How does an antibody grip a surface made mostly of loops, where arginines, asparagines and backbone groups lie among small hydrophobic patches? Polar groups are costly to bury without partners, and nonpolar ones need a close fit. That is the problem posed by our target, a CoA-binding domain-containing protein from Bacteroidota.

Here is the target: MKKTLVLGASENPTRVSYDAVRRLRAKGHEVLAVGLREANIFGVDIQKGQPQIEAVDTITLYLNPERQKEYYDYILGLQPKRIIFNPGTENFELLRMAKEKGIETEIACTLVMLSVGHY

And here is our starting antibody Fv: VH: QVQLVQSGAEVKKPGSSVKVSCKASGYISPLLFINWVRQAPGQGLEYLGIIQIYTGIANYNEKFKGRVTITADKSTSTAYMELSSLRSEDTAVYYCARQELYYYGTDSILDVWGQGTMVTVSS VL: DVVMTQSPLSLPVTLGQPASISCRSSQSLLDMVNVNALYWFQQRPGQSPRRLIYQASNRASGVPDRFSGSGSGTDFTLKISRVEAEDVGVYYCMQDLTALPTFGQGTKLEIK

Here is the predicted structure of the unmutated complex.
Amino acid sequence: MKKTLVLGASENPTRVSYDAVRRLRAKGHEVLAVGLREANIFGVDIQKGQPQIEAVDTITLYLNPERQKEYYDYILGLQPKRIIFNPGTENFELLRMAKEKGIETEIACTLVMLSVGHY
Amino acid sequence: QVQLVQSGAEVKKPGSSVKVSCKASGYISPLLFINWVRQAPGQGLEYLGIIQIYTGIANYNEKFKGRVTITADKSTSTAYMELSSLRSEDTAVYYCARQELYYYGTDSILDVWGQGTMVTVSS
Amino acid sequence: DVVMTQSPLSLPVTLGQPASISCRSSQSLLDMVNVNALYWFQQRPGQSPRRLIYQASNRASGVPDRFSGSGSGTDFTLKISRVEAEDVGVYYCMQDLTALPTFGQGTKLEIK
Repeated sequence: MKKTLVLGASENPTRVSYDAVRRLRAKGHEVLAVGLREANIFGVDIQKGQPQIEAVDTITLYLNPERQKEYYDYILGLQPKRIIFNPGTENFELLRMAKEKGIETEIACTLVMLSVGHY
Repeated sequence: QVQLVQSGAEVKKPGSSVKVSCKASGYISPLLFINWVRQAPGQGLEYLGIIQIYTGIANYNEKFKGRVTITADKSTSTAYMELSSLRSEDTAVYYCARQELYYYGTDSILDVWGQGTMVTVSS
Repeated sequence: DVVMTQSPLSLPVTLGQPASISCRSSQSLLDMVNVNALYWFQQRPGQSPRRLIYQASNRASGVPDRFSGSGSGTDFTLKISRVEAEDVGVYYCMQDLTALPTFGQGTKLEIK
């Protein structure tokens, strides 16, 4: 089980991040969610801003590179074991900074990883 | 190209139910959602709910909770919208419209609409 | 719910002249990937809605280049550079950011 922050979460059921929260919960992972609006989906509160979170294993990004810039210190400060860059979120600058801090980086689709058991 | 074909017009009495179908044809992906939207005569568009065809998972406008049921038959790529306890104010054209799971670069959001199904509720 | 407010609600125009329709949302429609979840639809008399503009400014396939969308956040505009007779109908903006998509009231475009 991997404590996961879904960064870029949405309450819109047609968004890939909504489905990511659903599937992570269904697989038994502890899920935290940060997005632009407060909501509750699948028992997970979507929080605004940059809430303090402890012992995050994985951050899965649903933010484009421009949006990621305001979260660099937050993401790196959480010191996750892993950051997943989903399609459309690939960011060489953040990836390099994460690697310099010993954080694993993956350019991958979280939904696919969950489906094939490679999460 | 995806096409959406809806069932024909219906005349119903107050208190009854109606079930409208929307069949998707052409290229059908497992990422397909069908939205339901209605329009009363001379009025604007009102959203009812959505279903993902492949999973059968539906979400509803809270205004219609308890009266609307949206289902799907993935083997025929058909969505159904059933509205119960009909009232005269439910008289409207009911539309279905396509959407695919949104990810970066997706442009298939309410891009294909069905022809509409007129539902008339009168005594 | 996100409230979408269109202005004007009735728009008489002279053929060949420009037209402009405003849409305002009660909250920002800019999402986490910096895309405005704002859509424009045209409904000609007796027809189903047709998508004109997606994500605030992108013309849908088959839409003439006299149609353009602009704006960000809470304020959006649909423009028709030169109105043609076939443009008669009702125009709707819609947001698809939140769990419940919502439409503006519609703007009826007529030739005067």

Every structure and effect here comes from comparing computed predictions, not from measurement. H: and L: mark the antibody's heavy and light chains, target residues have no prefix, and numbering is sequential along each chain. We compare each variant with the baseline, the best design so far.

## H:Y104S

We begin in CDR-H3 with H:Y104S, replacing a tyrosine that rests on G88. In this variant, predicted recognition of the target is poorer. No reliable pose emerges, but serine is probably too small to cover the glycine.

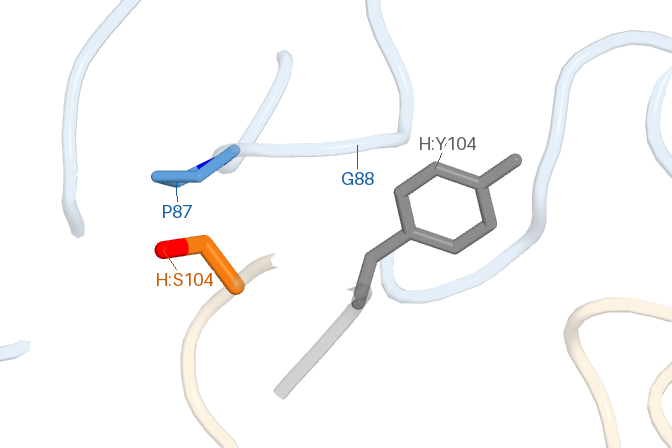
H:Y104S is overlaid on the earlier pose, with the old side chain gray, the new one orange, and target residues P87 and G88 blue. Each close-up shows one of several predicted models, with close polar atoms joined by dashes; the description keeps to bonds found in a majority of the models.

## H:Y102W

Nearby, H:Y102W enlarges a residue that leans on R15 and makes backbone hydrogen bonds with T14 and V16. Basically, it pushes predicted binding sharply downward. The geometry is uncertain, though a larger ring could disturb that backbone pairing.

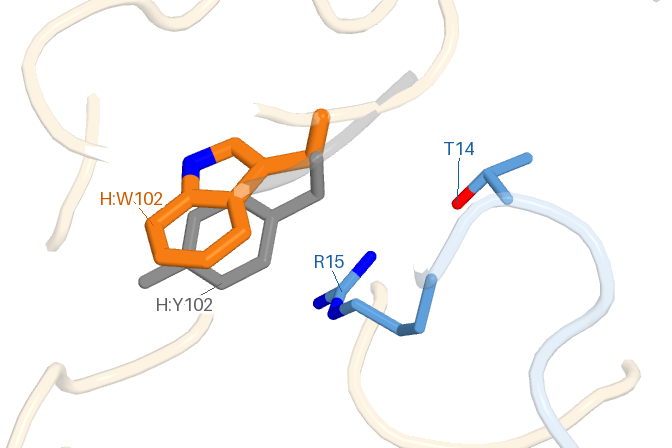
H:Y102W appears beside T14 and R15.

## H:Y104N with L:T98D

H:Y104N removes the ring over G88, while L:T98D replaces a CDR-L3 threonine that touches R37 and hydrogen-bonds to N12 through its backbone. When both enter the baseline, modelled binding declines steeply. We have no dependable structure and cannot divide the blame.

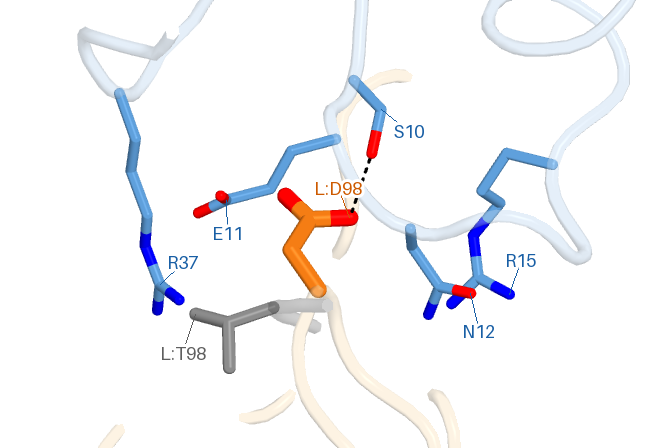
L:T98D is shown with E11, N12, R15 and R37.

## L:M32L with L:D96Q

L:M32L changes a CDR-L1 methionine nestled among G8, G35, L36 and L63, its backbone paired with N64. L:D96Q changes a CDR-L3 aspartate that hydrogen-bonds to N12 and forms a salt bridge with R15. Against the baseline, computed binding is judged far worse. The pose is unresolved; branching, lost charge or both could be responsible.

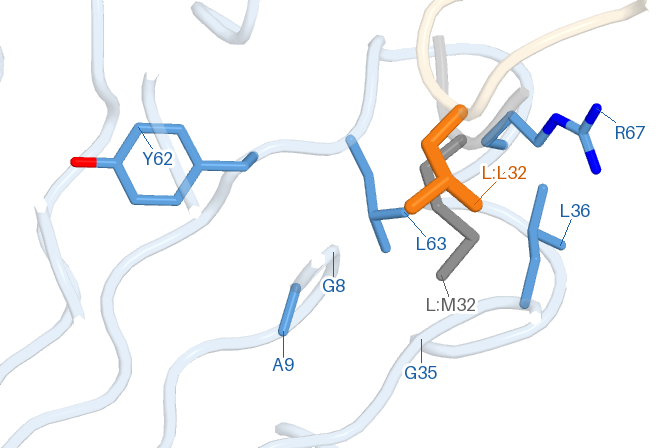
L:M32L sits among G8, G35, L36 and L63.

## L:N34W

L:N34W replaces a CDR-L1 asparagine hydrogen-bonded to E66 and R67. Predicted recognition is intact, and the baseline stays. Tryptophan finds no lasting target contact, which suggests those neutral hydrogen bonds contribute little.

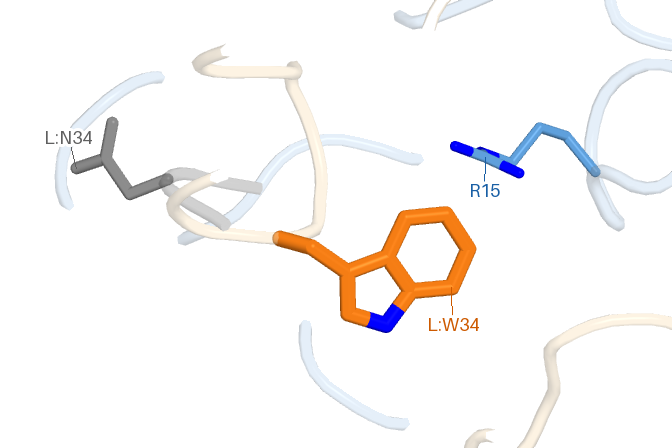
L:N34W is shown with R15, the old binder overlaid on the new pose.

## H:N59F

In CDR-H2, H:N59F replaces an asparagine lying against P13. The edit pushes expected binding downward. Aromatic rings often suit proline, so perhaps space is short, but the model offers no firm pose to check.

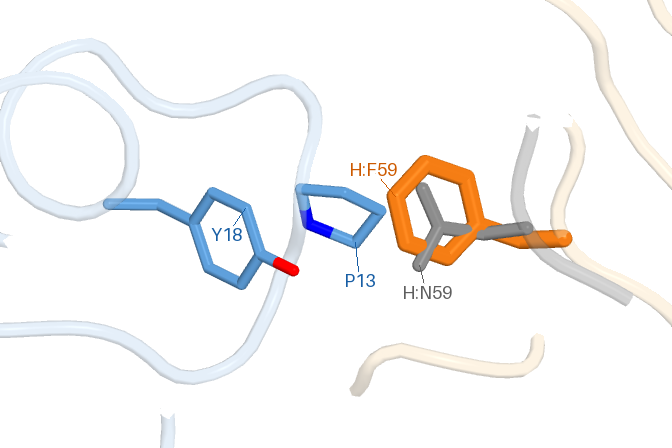
H:N59F appears with P13 and Y18.

## L:T98F

L:T98F puts a ring where threonine meets N12 and R37. When it is introduced, predicted binding declines. The new contacts are unclear; the bulk may displace the backbone from N12.

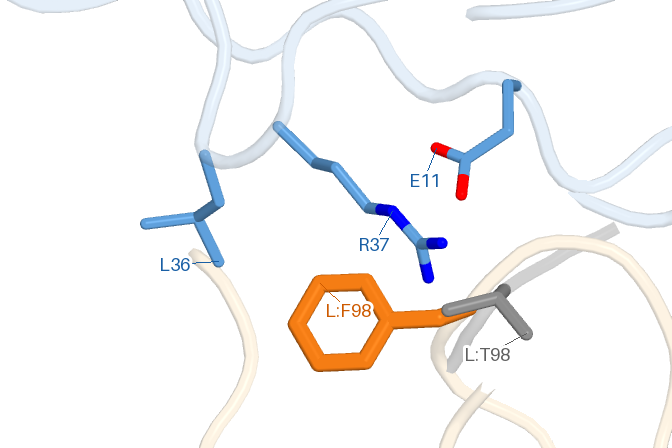
L:T98F is drawn with E11, L36 and R37.

## L:D96S

L:D96S changes only the aspartate that engages N12 and R15. Compared with the baseline, its modelled binding is worse. We cannot place this variant reliably, but serine, like the earlier glutamine, lacks the charge that R15 probably favors.

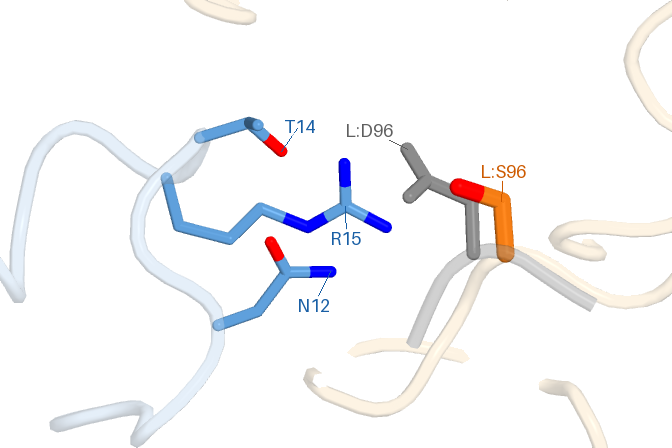
L:D96S appears alongside N12, T14 and R15.

## H:N59W with L:A99Y

H:N59W enlarges the residue against P13, and L:A99Y enlarges a CDR-L3 alanine touching E11. In this variant, predicted recognition is much poorer. Either ring might crowd the target loop, though no trustworthy pose tells us which.

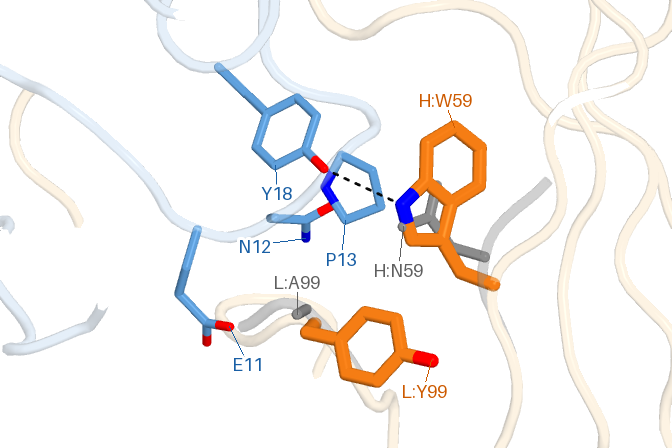
L:A99Y and H:N59W are shown with E11, N12, P13 and Y18.

## H:Y102A

Now H:Y102A strips the ring from the residue contacting T14, R15 and V16. This drives computed binding far downward, with no settled pose. Since tryptophan also fares badly, tyrosine's size may be what positions this backbone.

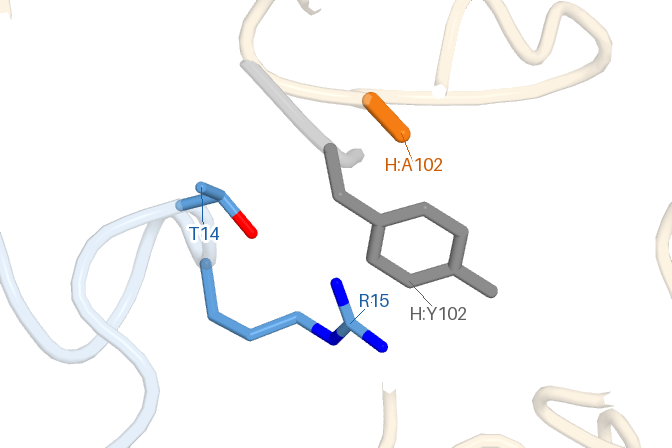
H:Y102A is drawn beside T14 and R15.

## L:T98Y

L:T98Y replaces the threonine beside N12 and R37 with a larger hydroxyl-bearing residue. With it in the baseline, expected binding declines sharply. The arrangement is uncertain, but phenylalanine and tyrosine both point to limited room.

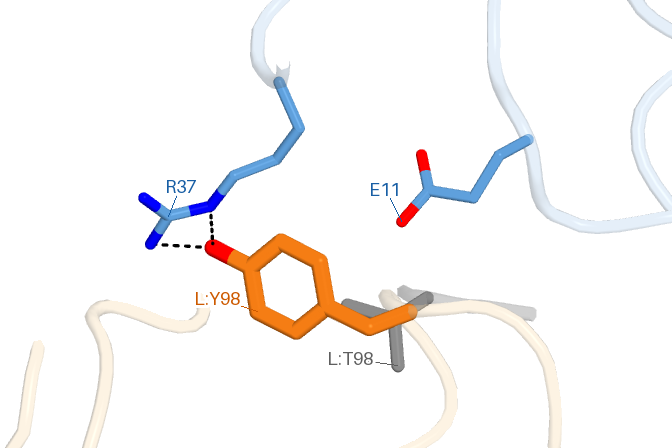
L:T98Y appears with E11 and R37.

## H:Y102F with L:M32L

H:Y102F removes the hydroxyl from the ring against R15, and L:M32L again replaces the methionine among G8, G35, L36 and L63. Predicted binding is judged far worse than the baseline's, and no clear pose explains why. Both variants containing this leucine do badly, but neither isolates it.

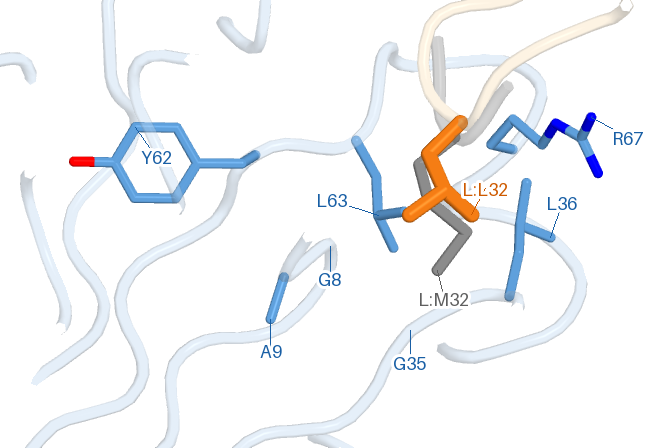
L:M32L is shown amid G8, G35, L36 and L63.

## L:V33Q

In CDR-L1, L:V33Q replaces a valine that touches L63 and N64 and bonds to N64 through its backbone. In this variant, predicted recognition is far better, and it becomes our baseline. Glutamine keeps the L63 contact and the backbone bond, but no longer rests against N64. A flexible amide may suit these partly polar surroundings, although the contacts do not explain so large a gain.

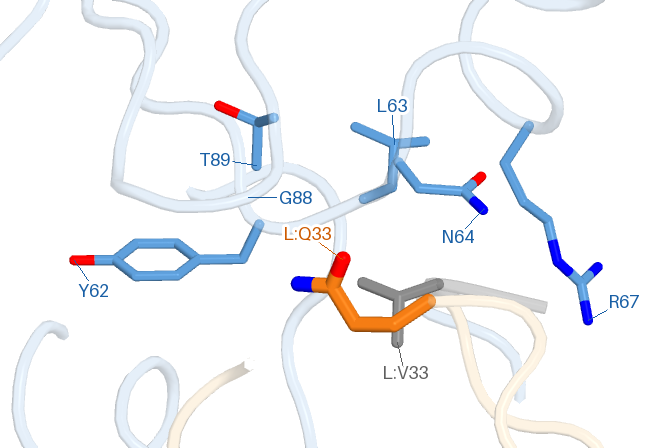
L:V33Q appears with Y62, L63, N64 and R67.

## L:N34D

Next door, L:N34D puts a charge where asparagine currently hydrogen-bonds to R67. Basically, this pushes modelled binding upward, so we carry it forward. Aspartate lies against R67, forms a salt bridge with it and hydrogen-bonds to N64. L:M32 also gains R67 and Y71, while L:Q33 loses L63. Charge pairing is the likely benefit.

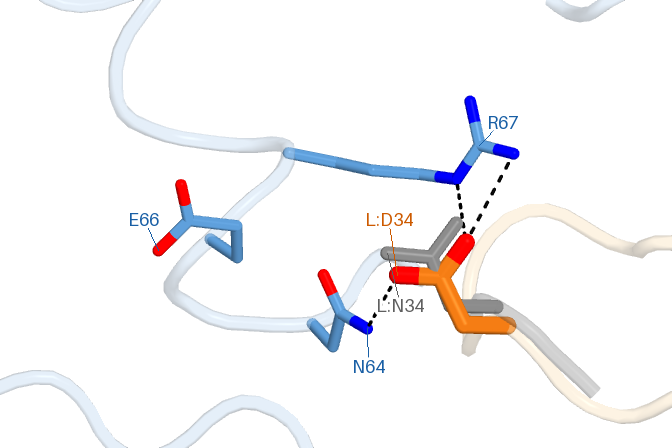
L:N34D is drawn with N64, E66 and R67.

## L:D34S

L:D34S exchanges that aspartate, the partner of N64 and R67, for serine. When it is introduced, predicted binding declines, so aspartate stays. Serine preserves the N64 bond but loses R67, and L:M32 loses Y71. That again suggests the salt bridge matters more than a neutral hydrogen bond.

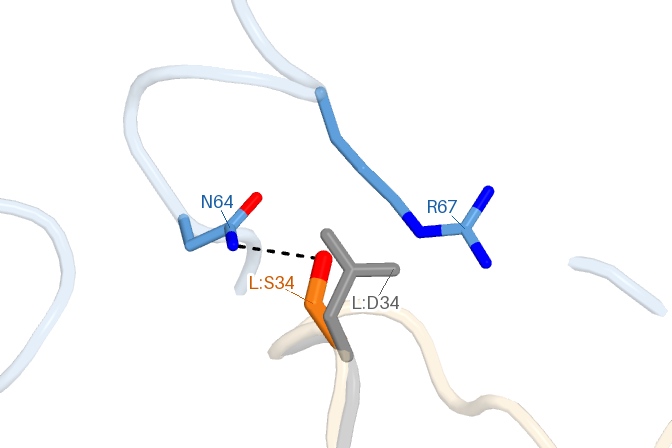
L:D34S appears beside N64 and R67.

## H:I109G with L:A37W

H:I109G in CDR-H3 and L:A37W in CDR-L1 replace residues that only graze R15. Against the baseline, computed binding is judged better, and we keep both. Tryptophan now lies against R15, while glycine makes no persistent contact. L:Q33 gains Y62 and L63, though H:Q99 loses its hydrogen bond to T14 and H:Y102 its contact with R15. Glycine may make room for the ring, but we cannot credit either edit alone.

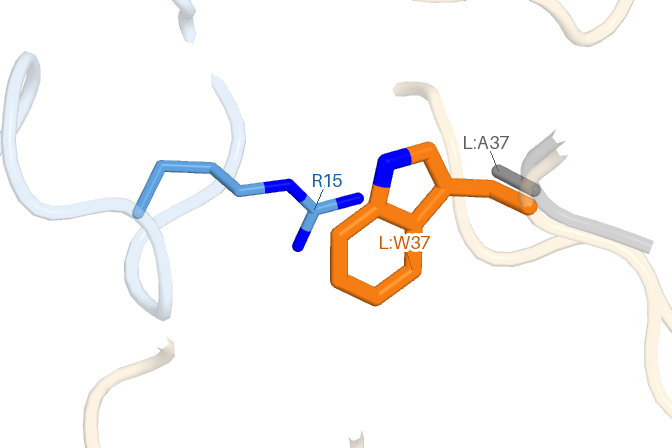
L:A37W is shown beside R15.

## L:W37E

L:W37E swaps the ring against R15 for an acid. Predicted recognition is poorer, so tryptophan stays. Yet glutamate touches R15 and forms a salt bridge with it, and the lost H:Q99 and H:Y102 contacts return, while L:Q33 loses Y62 and L63. Perhaps R15, already paired with L:D96, benefits more from a flat ring than from another charge.

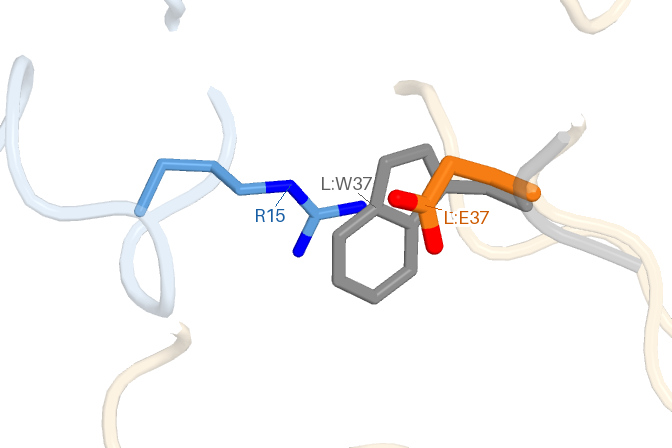
L:W37E is drawn next to R15.

## What this target wants

Our best design carries L:V33Q, L:N34D, L:A37W and H:I109G, and is predicted to bind far better than the start, with a well-defined interface.

Here is its sequence: VH: QVQLVQSGAEVKKPGSSVKVSCKASGYISPLLFINWVRQAPGQGLEYLGIIQIYTGIANYNEKFKGRVTITADKSTSTAYMELSSLRSEDTAVYYCARQELYYYGTDSGLDVWGQGTMVTVSS VL: DVVMTQSPLSLPVTLGQPASISCRSSQSLLDMQDVNWLYWFQQRPGQSPRRLIYQASNRASGVPDRFSGSGSGTDFTLKISRVEAEDVGVYYCMQDLTALPTFGQGTKLEIK

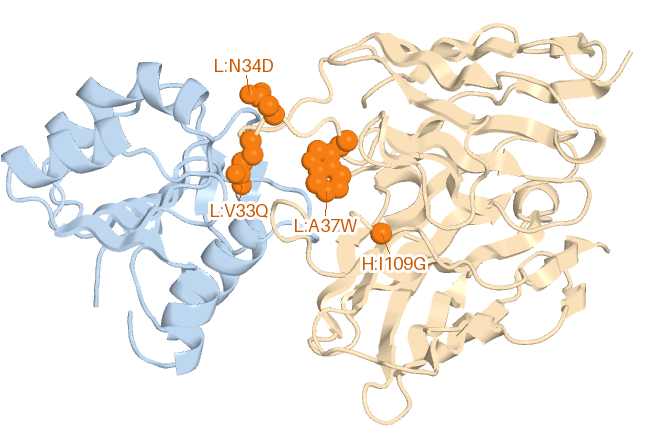
The whole complex shows the target in pale blue, the binder in pale orange, and side chains that differ from the start as orange spheres.

So what do the predictions favor? In CDR-L1, they favor methionine at L:32, reaching among G8, G35, L36 and L63, and glutamine at L:33 beside Y62 and L63. They favor aspartates that pair with arginines, at L:34 for R67 and L:96 for R15. R15 also takes an aromatic cover from L:W37, in a design with glycine at H:109. In CDR-H3, they favor tyrosine at H:102, whose backbone pairs with T14, and at H:104, over G88.

They disfavor shrinking those tyrosines, enlarging H:Y102, neutralizing either aspartate or putting glutamate at L:37. And along the target loop from E11 to P13, they favor compact side chains over aromatic rings, most clearly at H:59 and L:98.